The target is a carrier domain-containing protein from Actinomycetes, possibly a single domain of it.

Target sequence: MTQIETIKQFVLDQFLPDVSASDLADDYDLVDGGVVDSLGLLKLLAWLEDEFGLPVDDIELAPETFRTIEAIDAFVASNVPAKAG

Starting binder sequence: SSEEEEFIEMLIKELAELFGIPDDKFDEFSEKMREFIDEKSEDPEFLSFKEMLEFLKEARKKTKEIKKALQ

Co-folded model of the target and the binder:
Amino acid sequence: MTQIETIKQFVLDQFLPDVSASDLADDYDLVDGGVVDSLGLLKLLAWLEDEFGLPVDDIELAPETFRTIEAIDAFVASNVPAKAG
Amino acid sequence: SSEEEEFIEMLIKELAELFGIPDDKFDEFSEKMREFIDEKSEDPEFLSFKEMLEFLKEARKKTKEIKKALQ
């Protein structure tokens, strides 16, 4: 699975277990849509740290980062070394 | 408020689960976390989304710190 597909599947499994990947747009507003709340953010941050080695305690977290699947994917890409080549 | 207390309780339980705080250490963990939360904000449930992100980041750091101290 690609990075964005992996992130999307986690969000679906945790917060929208009855929704398929094809039914959630990558630009859907997860915050305004009520998908991710404060405790959901905590779960997501822990997962991003465990899954990607993201140094979440040492980097700046912006509100827009967690608004959409696309934004989360871009955040991970920016803060974890990409595979060379 | 009862909403604030409910949020704090859920937050502490979630942090303990995520970071593997043993059940027999939970009460000590909870006490230390409540002291931290009281110092940071009286009303954490009313934080803006930006403020909540920073609060959760600090709560994570404090959880790791307390876990080490409980060893």

Every structure and every effect on binding described here comes from computational prediction, and none has been measured.

## Mutant 1: position 53

The first edit is L to R at position 53, in the binder's third helix, and it is predicted to weaken binding greatly. The leucine rests against target L41, P63 and F66. Arginine keeps L41 and F66, but both it and binder K50 lose touch with P63. This nonpolar patch probably offers little to compensate for burying a charge. The starting design stays.

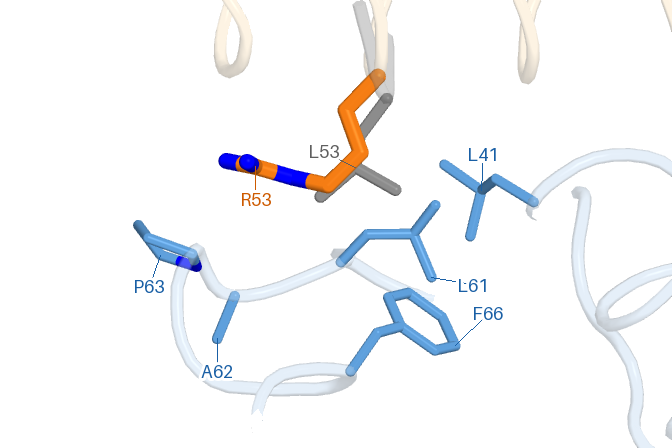
L to R at position 53 near target L41, P63 and F66, with the old side chain gray, the new one orange and target residues blue. These views use one predicted model apiece and draw its polar contacts as dashes; the description keeps to bonds found in a majority of the models.

## Mutant 2: position 49

Changing F to E at binder position 49 is predicted to strengthen binding. The phenylalanine, on the third helix, lies against target V31, L41 and P63. Glutamate keeps only P63 but forms a salt bridge with target R67. Binder K50 also pairs with target E60, and binder L18 and L53 reach target K43 and L61, respectively. The new charge pairs plausibly outweigh the lost nonpolar contact. This becomes the best design so far, and the edit carries forward.

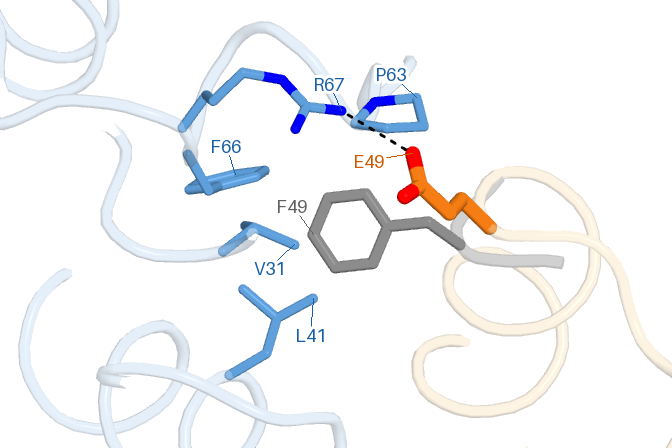
F to E at binder position 49, with target V31, L41, P63 and R67.

## Mutant 3: position 10

With M to A at position 10, predicted affinity is about the same. The methionine, on the first helix, leans on target L39, which the short alanine only grazes. That contact appears to contribute little. The edit is not kept.

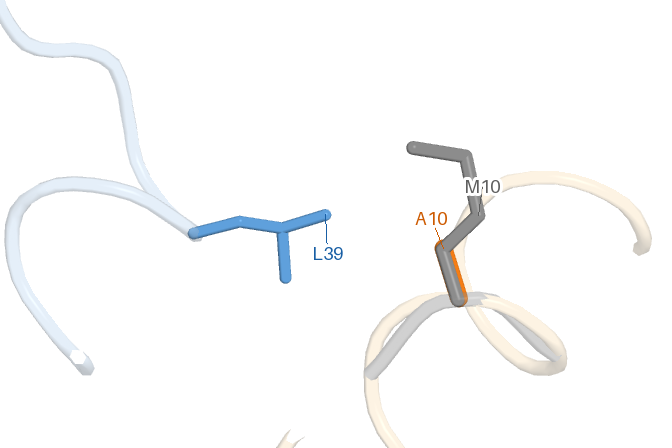
M to A at position 10, beside target L39.

## Mutant 4: positions 53, 57 and 60

This mutant combines L to F at position 53, K to H at position 57 and R to K at position 60. The calculation strongly disfavors it. Phenylalanine loses target A62, histidine moves a backbone hydrogen bond from target I59 to V56, and lysine preserves the salt bridges to target E49 and D57. Binder F7 and L56 also lose target S38 and L41, respectively. The overall fit may be disturbed, but no single edit can be blamed.

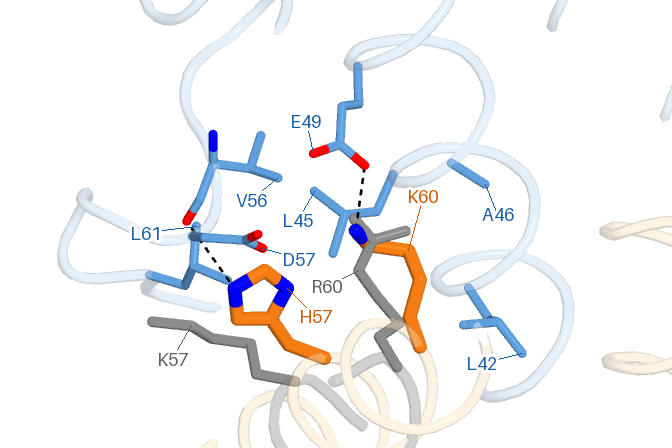
R to K at position 60 and K to H at position 57, among target L45, E49, V56 and D57.

## Mutant 5: positions 18, 53 and 64

The edits are L to K at position 18, L to I at position 53 and K to N at position 64, and predicted affinity falls. Isoleucine touches the same residues as the leucine it replaces. Binder K18, on the first helix, exchanges contact with target L42 and K43 for salt bridges to target E49 and D50, while binder N64 gives up those to target E49 and D57. The new pairs may not repay what is lost.

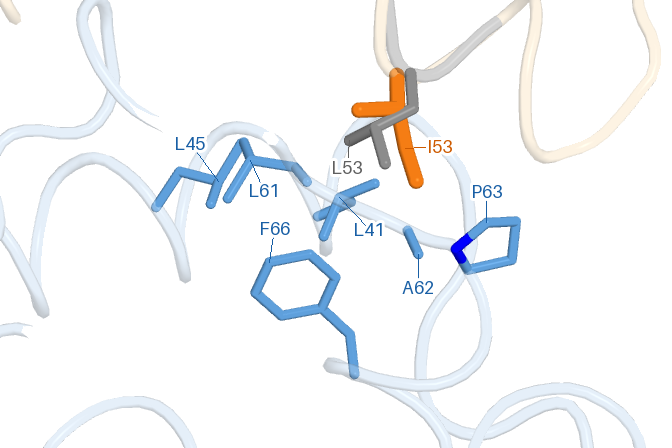
L to I at position 53, facing target L41, L61, A62, P63 and F66.

## Mutant 6: positions 10, 53 and 56

M to Q at position 10, L to R at position 53 and L to M at position 56 give a design that is much less likely to bind, by the model. Glutamine only brushes target L39, and positions 53 and 56 both lose target L41, although arginine gains a hydrogen bond to the backbone of target P63. Mutant 1 makes the arginine a likely contributor, without clearing the other edits.

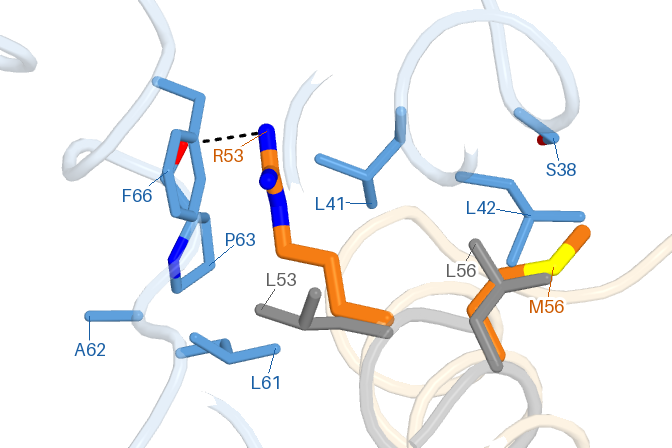
L to R at position 53 and L to M at position 56, near target S38, L41, P63 and F66.

## Mutant 7: position 18

On its own, L to F at position 18 makes predicted affinity fall sharply. The leucine meets target L42, K43 and A46. The ring keeps A46 but sits by target D50 instead of L42 and K43, and binder L56 loses target L41. Both side chains are hydrophobic, so the difficulty is probably one of size and shape.

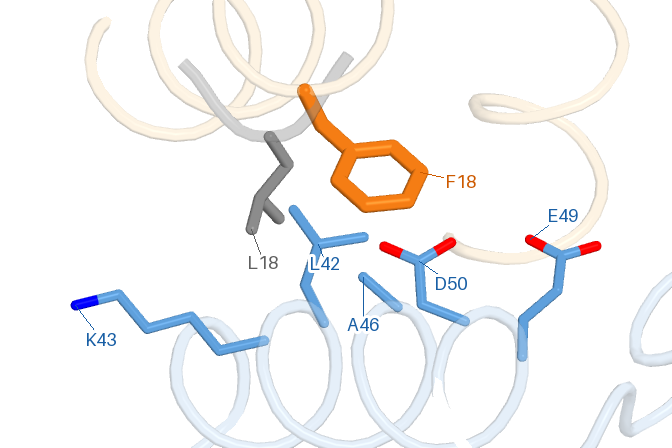
L to F at position 18, with target L42, K43, A46 and D50.

## Mutant 8: positions 18, 52 and 61

Here L to K at position 18 joins M to A at position 52 and K to R at position 61. Together they are predicted to weaken binding greatly. Lysine again leaves target L42 to pair with target E49 and D50, and binder K64 loses its own bridge to that glutamate, perhaps through competition. Alanine scarcely reaches target S38, and arginine loses hold of target D57. Any of these losses could matter.

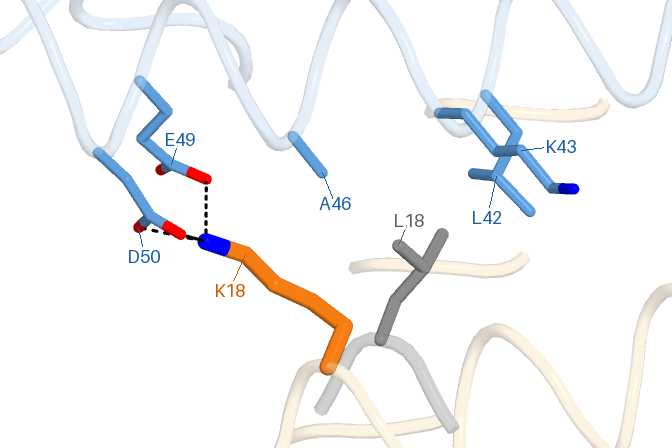
L to K at position 18, near target L42, A46, E49 and D50.

## Mutant 9: position 10

The calculation is essentially indifferent to M to V at position 10. Valine maintains the contact with target L39, while binder L56 slips off target L42. Taken with the alanine result, this suggests that position 10 tolerates smaller nonpolar side chains. Methionine stays.

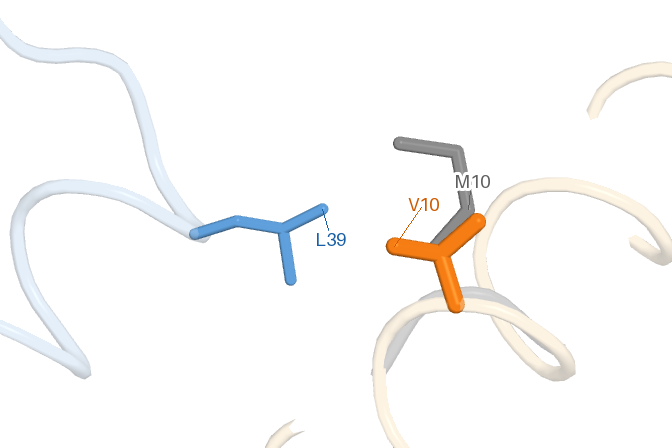
M to V at position 10, next to target L39.

## Mutant 10: positions 18, 57 and 60

This mutant carries L to F at position 18, K to N at position 57 and R to Y at position 60. By the model, it is far less likely to bind. The binder cannot be placed reliably on the target, so there are no new contacts to interpret. The edit at position 18 is already strongly disfavored alone, and the share of the other two is unknown.

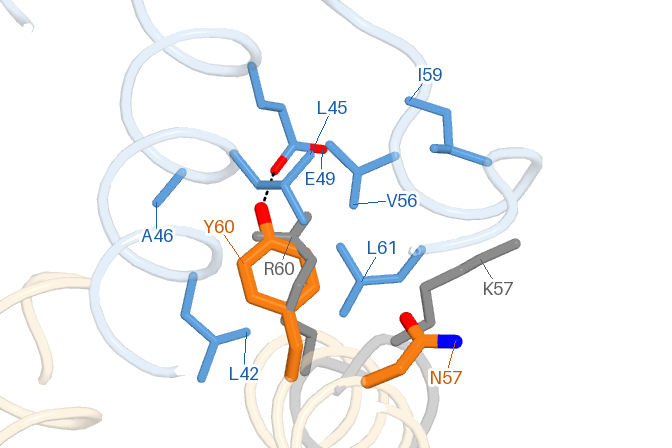
R to Y at position 60 and K to N at position 57, with target L42, E49, V56 and I59.

## Mutant 11: positions 49, 60 and 64

With E to A at binder position 49, R to K at position 60 and K to R at position 64, predicted affinity drops steeply. Alanine cannot pair with target R67, and positions 60 and 64 lose their salt bridges to target E49 and D57 despite staying positive. The binder shifts on the target, its L18 moving from target L42 and K43 to L45. Preserving a charge does not guarantee preserving its partners.

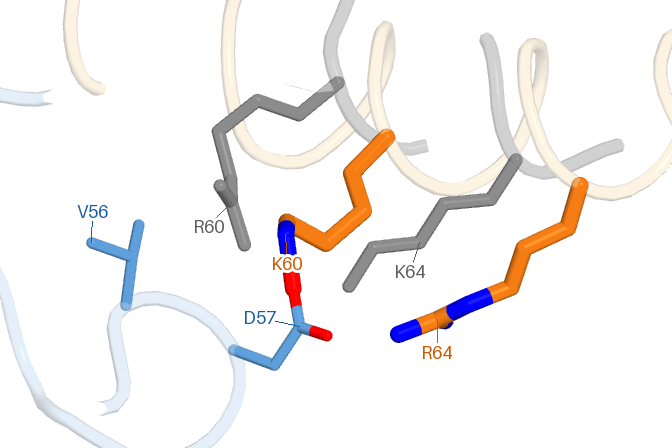
R to K at position 60 and K to R at position 64 near target V56 and D57, with the old binder overlaid on the new pose.

## Mutant 12: position 46

The edit F to S at binder position 46 leaves predicted binding about where it was. This residue lies in a loop, and neither side chain makes lasting contact with the target, which probably explains why so large a chemical change matters so little. It is not carried forward.

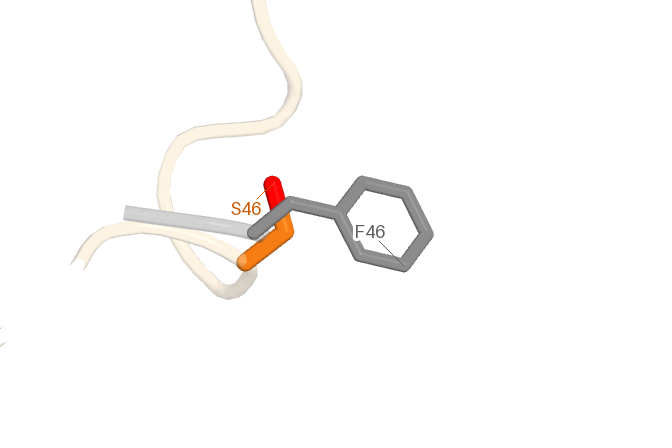
F to S at binder position 46, with no target residue near enough to draw.

## Mutant 13: positions 54, 56 and 61

The combination of E to R at position 54, L to F at position 56 and K to R at position 61 is heavily disfavored by the calculation. Position 54 has almost no contact to lose, phenylalanine retains target S38, L41 and L42, and binder R61 gains a salt bridge to target D57 in place of a backbone hydrogen bond. Binder K50 loses target P63, but these modest changes do not explain so large a drop.

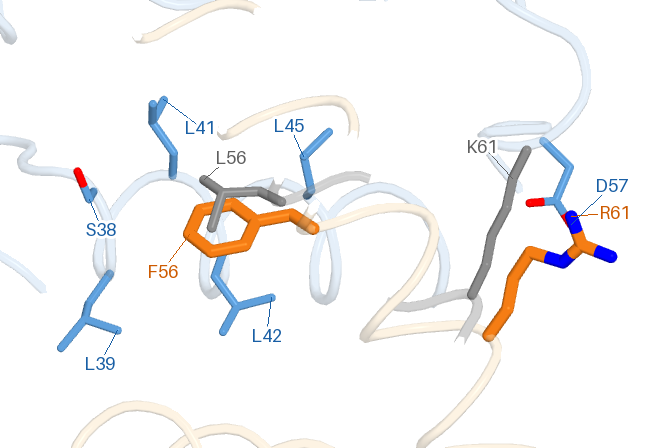
L to F at position 56 and K to R at position 61, with target S38, L41, L42 and D57.

## Mutant 14: positions 52, 61 and 64

Next come M to Q at position 52, K to R at position 61 and K to V at position 64. Binding is predicted to be much weaker. Glutamine makes only glancing contact with target S38, and arginine keeps the hydrogen bond to the backbone of target D57. The short, uncharged valine loses the salt bridges to target E49 and D57, a plausible cost that this mutant does not isolate.

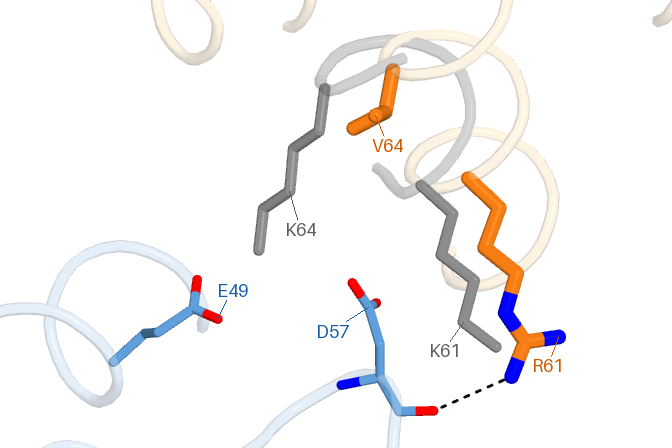
K to R at position 61 and K to V at position 64, beside target E49 and D57.

## Mutant 15: positions 57, 60 and 64

K to Y at position 57, R to T at position 60 and K to M at position 64 together lower predicted affinity by a wide margin. Tyrosine spreads across target L41, L45, L61, A62 and F66. Positions 60 and 64 lose their salt bridges, though binder K68 picks up target D57. Meanwhile binder F7 and L11 come away from target L39, so the added contact along the third helix may come at the first helix's expense.

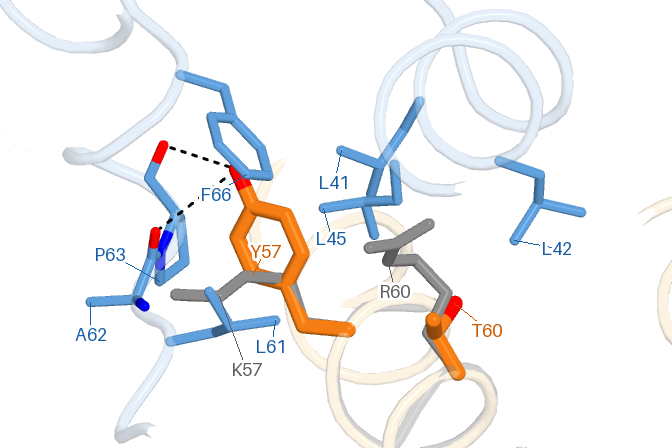
K to Y at position 57 and R to T at position 60 near target L41, L45, L61 and F66, with the old binder overlaid on the new pose.

## Mutant 16: positions 50, 53 and 56

The edits are K to I at position 50, L to F at position 53 and L to F at position 56. The model finds this mutant much less likely to bind. Isoleucine cannot form the salt bridge to target E60, and binder K61 loses its hydrogen bond to target D57. The rings reach the same target residues as the leucines, so they may add bulk where there is little room.

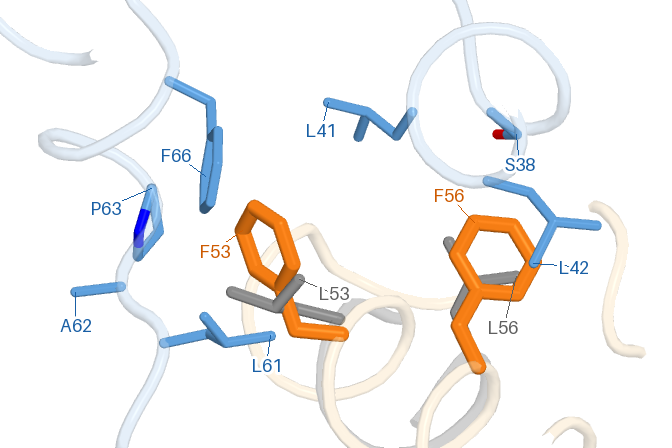
L to F at positions 53 and 56, among target S38, L41, L42, P63 and F66.

## Mutant 17: positions 24, 59 and 60

With D to S at position 24, A to S at position 59 and R to M at position 60, predicted affinity rises. Positions 24 and 59, on the second and third helices, make no stable contact with the target before or after. Methionine gives up the salt bridges to target E49 and D57, keeps target L42 and V56, and adds L45 and A46. Binder K57 also gains target V56.

A flexible nonpolar chain plausibly suits this hydrophobic surface, while binder K64 still pairs with the acids. The serines may contribute too, since the edits come together. All three carry forward into the new best design so far.

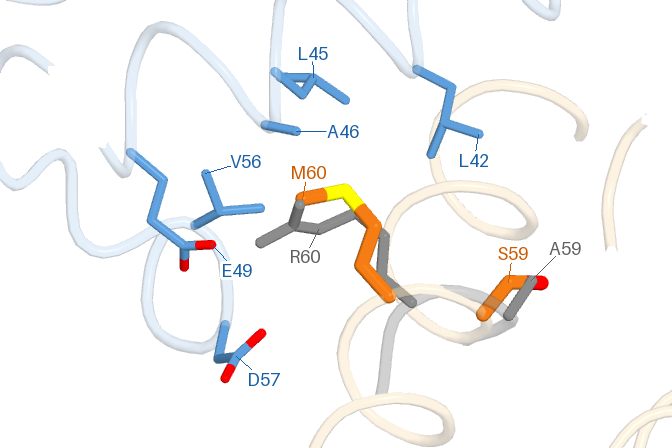
R to M at position 60 and A to S at position 59, with target L42, L45, A46 and V56.

## Mutant 18: positions 7, 57 and 60

This mutant has F to L at position 7, K to L at position 57 and M to H at position 60, and the calculation strongly disfavors it. Binder L7 no longer reaches target S38 or L39, and binder L57 lacks the hydrogen bond to the backbone of target I59. Histidine forms a hydrogen bond with target E49 but leaves target L42 and L45. With binder L53 also losing target F66, the cost may be spread across the interface.

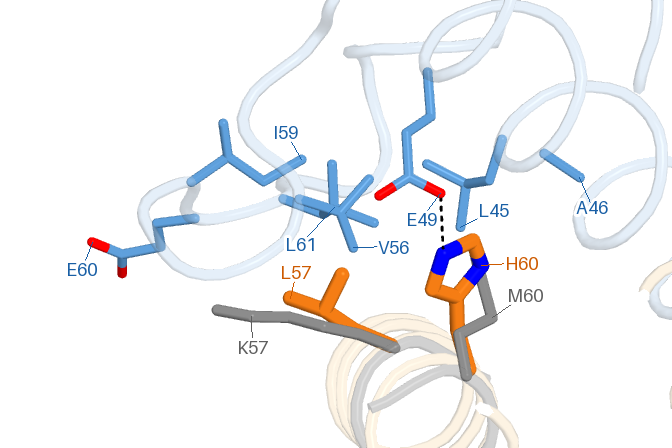
M to H at position 60 and K to L at position 57, near target L45, E49, V56 and I59.

## Mutant 19: position 56

Changing L to Q at position 56 is predicted to weaken binding. The leucine sits against target L41, whereas glutamine touches target L42 and makes a hydrogen bond to the backbone of target S38. That bond probably does not repay the lost hydrophobic contact and the cost of taking an amide out of water. Leucine stays.

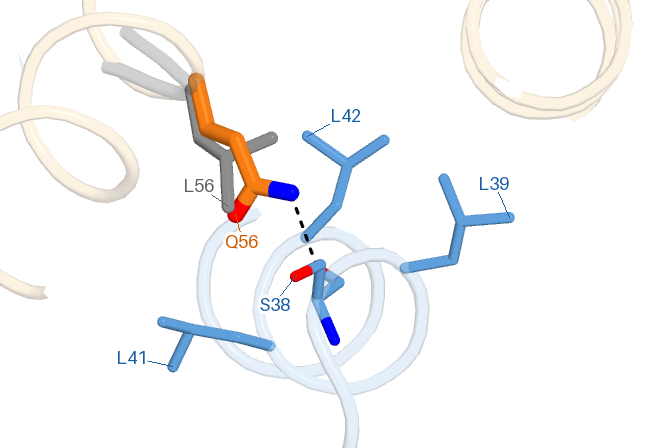
L to Q at position 56, with target S38, L41 and L42.

## The final design

The best design overall is mutant 17, which differs from the start by D to S at position 24, F to E at position 49, A to S at position 59 and R to M at position 60. It is predicted to bind far better than the starting design, and its interface is modelled with confidence.

Final sequence: SSEEEEFIEMLIKELAELFGIPDSKFDEFSEKMREFIDEKSEDPEFLSEKEMLEFLKESMKKTKEIKKALQ

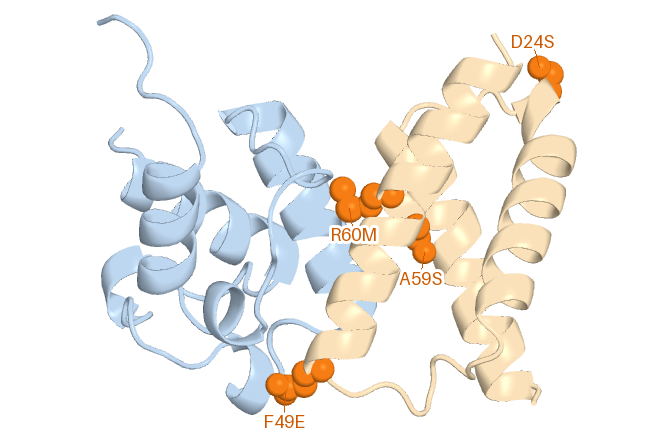
The whole final complex, with the target pale blue, the binder pale orange and the side chains that differ from the start as orange spheres.

## What this target wants from a binder

The predictions favor a center of medium-sized, nonaromatic, hydrophobic side chains. Binder L53 covers target L61, A62, P63 and F66, binder L56 meets target L41, and binder L18 lies on target L42 and A46. Single edits support each of these leucines. Methionine at position 60, against target L42, L45, A46 and V56, fits the pattern, though its support comes from a combined mutant.

Around that center, the favored design matches charges: binder E49 with target R67, and binder K64 with target E49 and D57. It also retains binder K57 for a hydrogen bond to the backbone of target I59, and binder F7 against target S38 and L39, although positions 7, 57 and 64 are never edited alone. Binder position 10 accepts alanine or valine, and loop position 46 accepts serine.

The calculations argue against arginine at binder position 53, glutamine at 56 and phenylalanine at 18. Every combined mutant with an aromatic ring at 53, 56, 57 or 60 is also disfavored. An added salt bridge or hydrogen bond is no assurance of better predicted binding, particularly when it displaces one of the central leucines.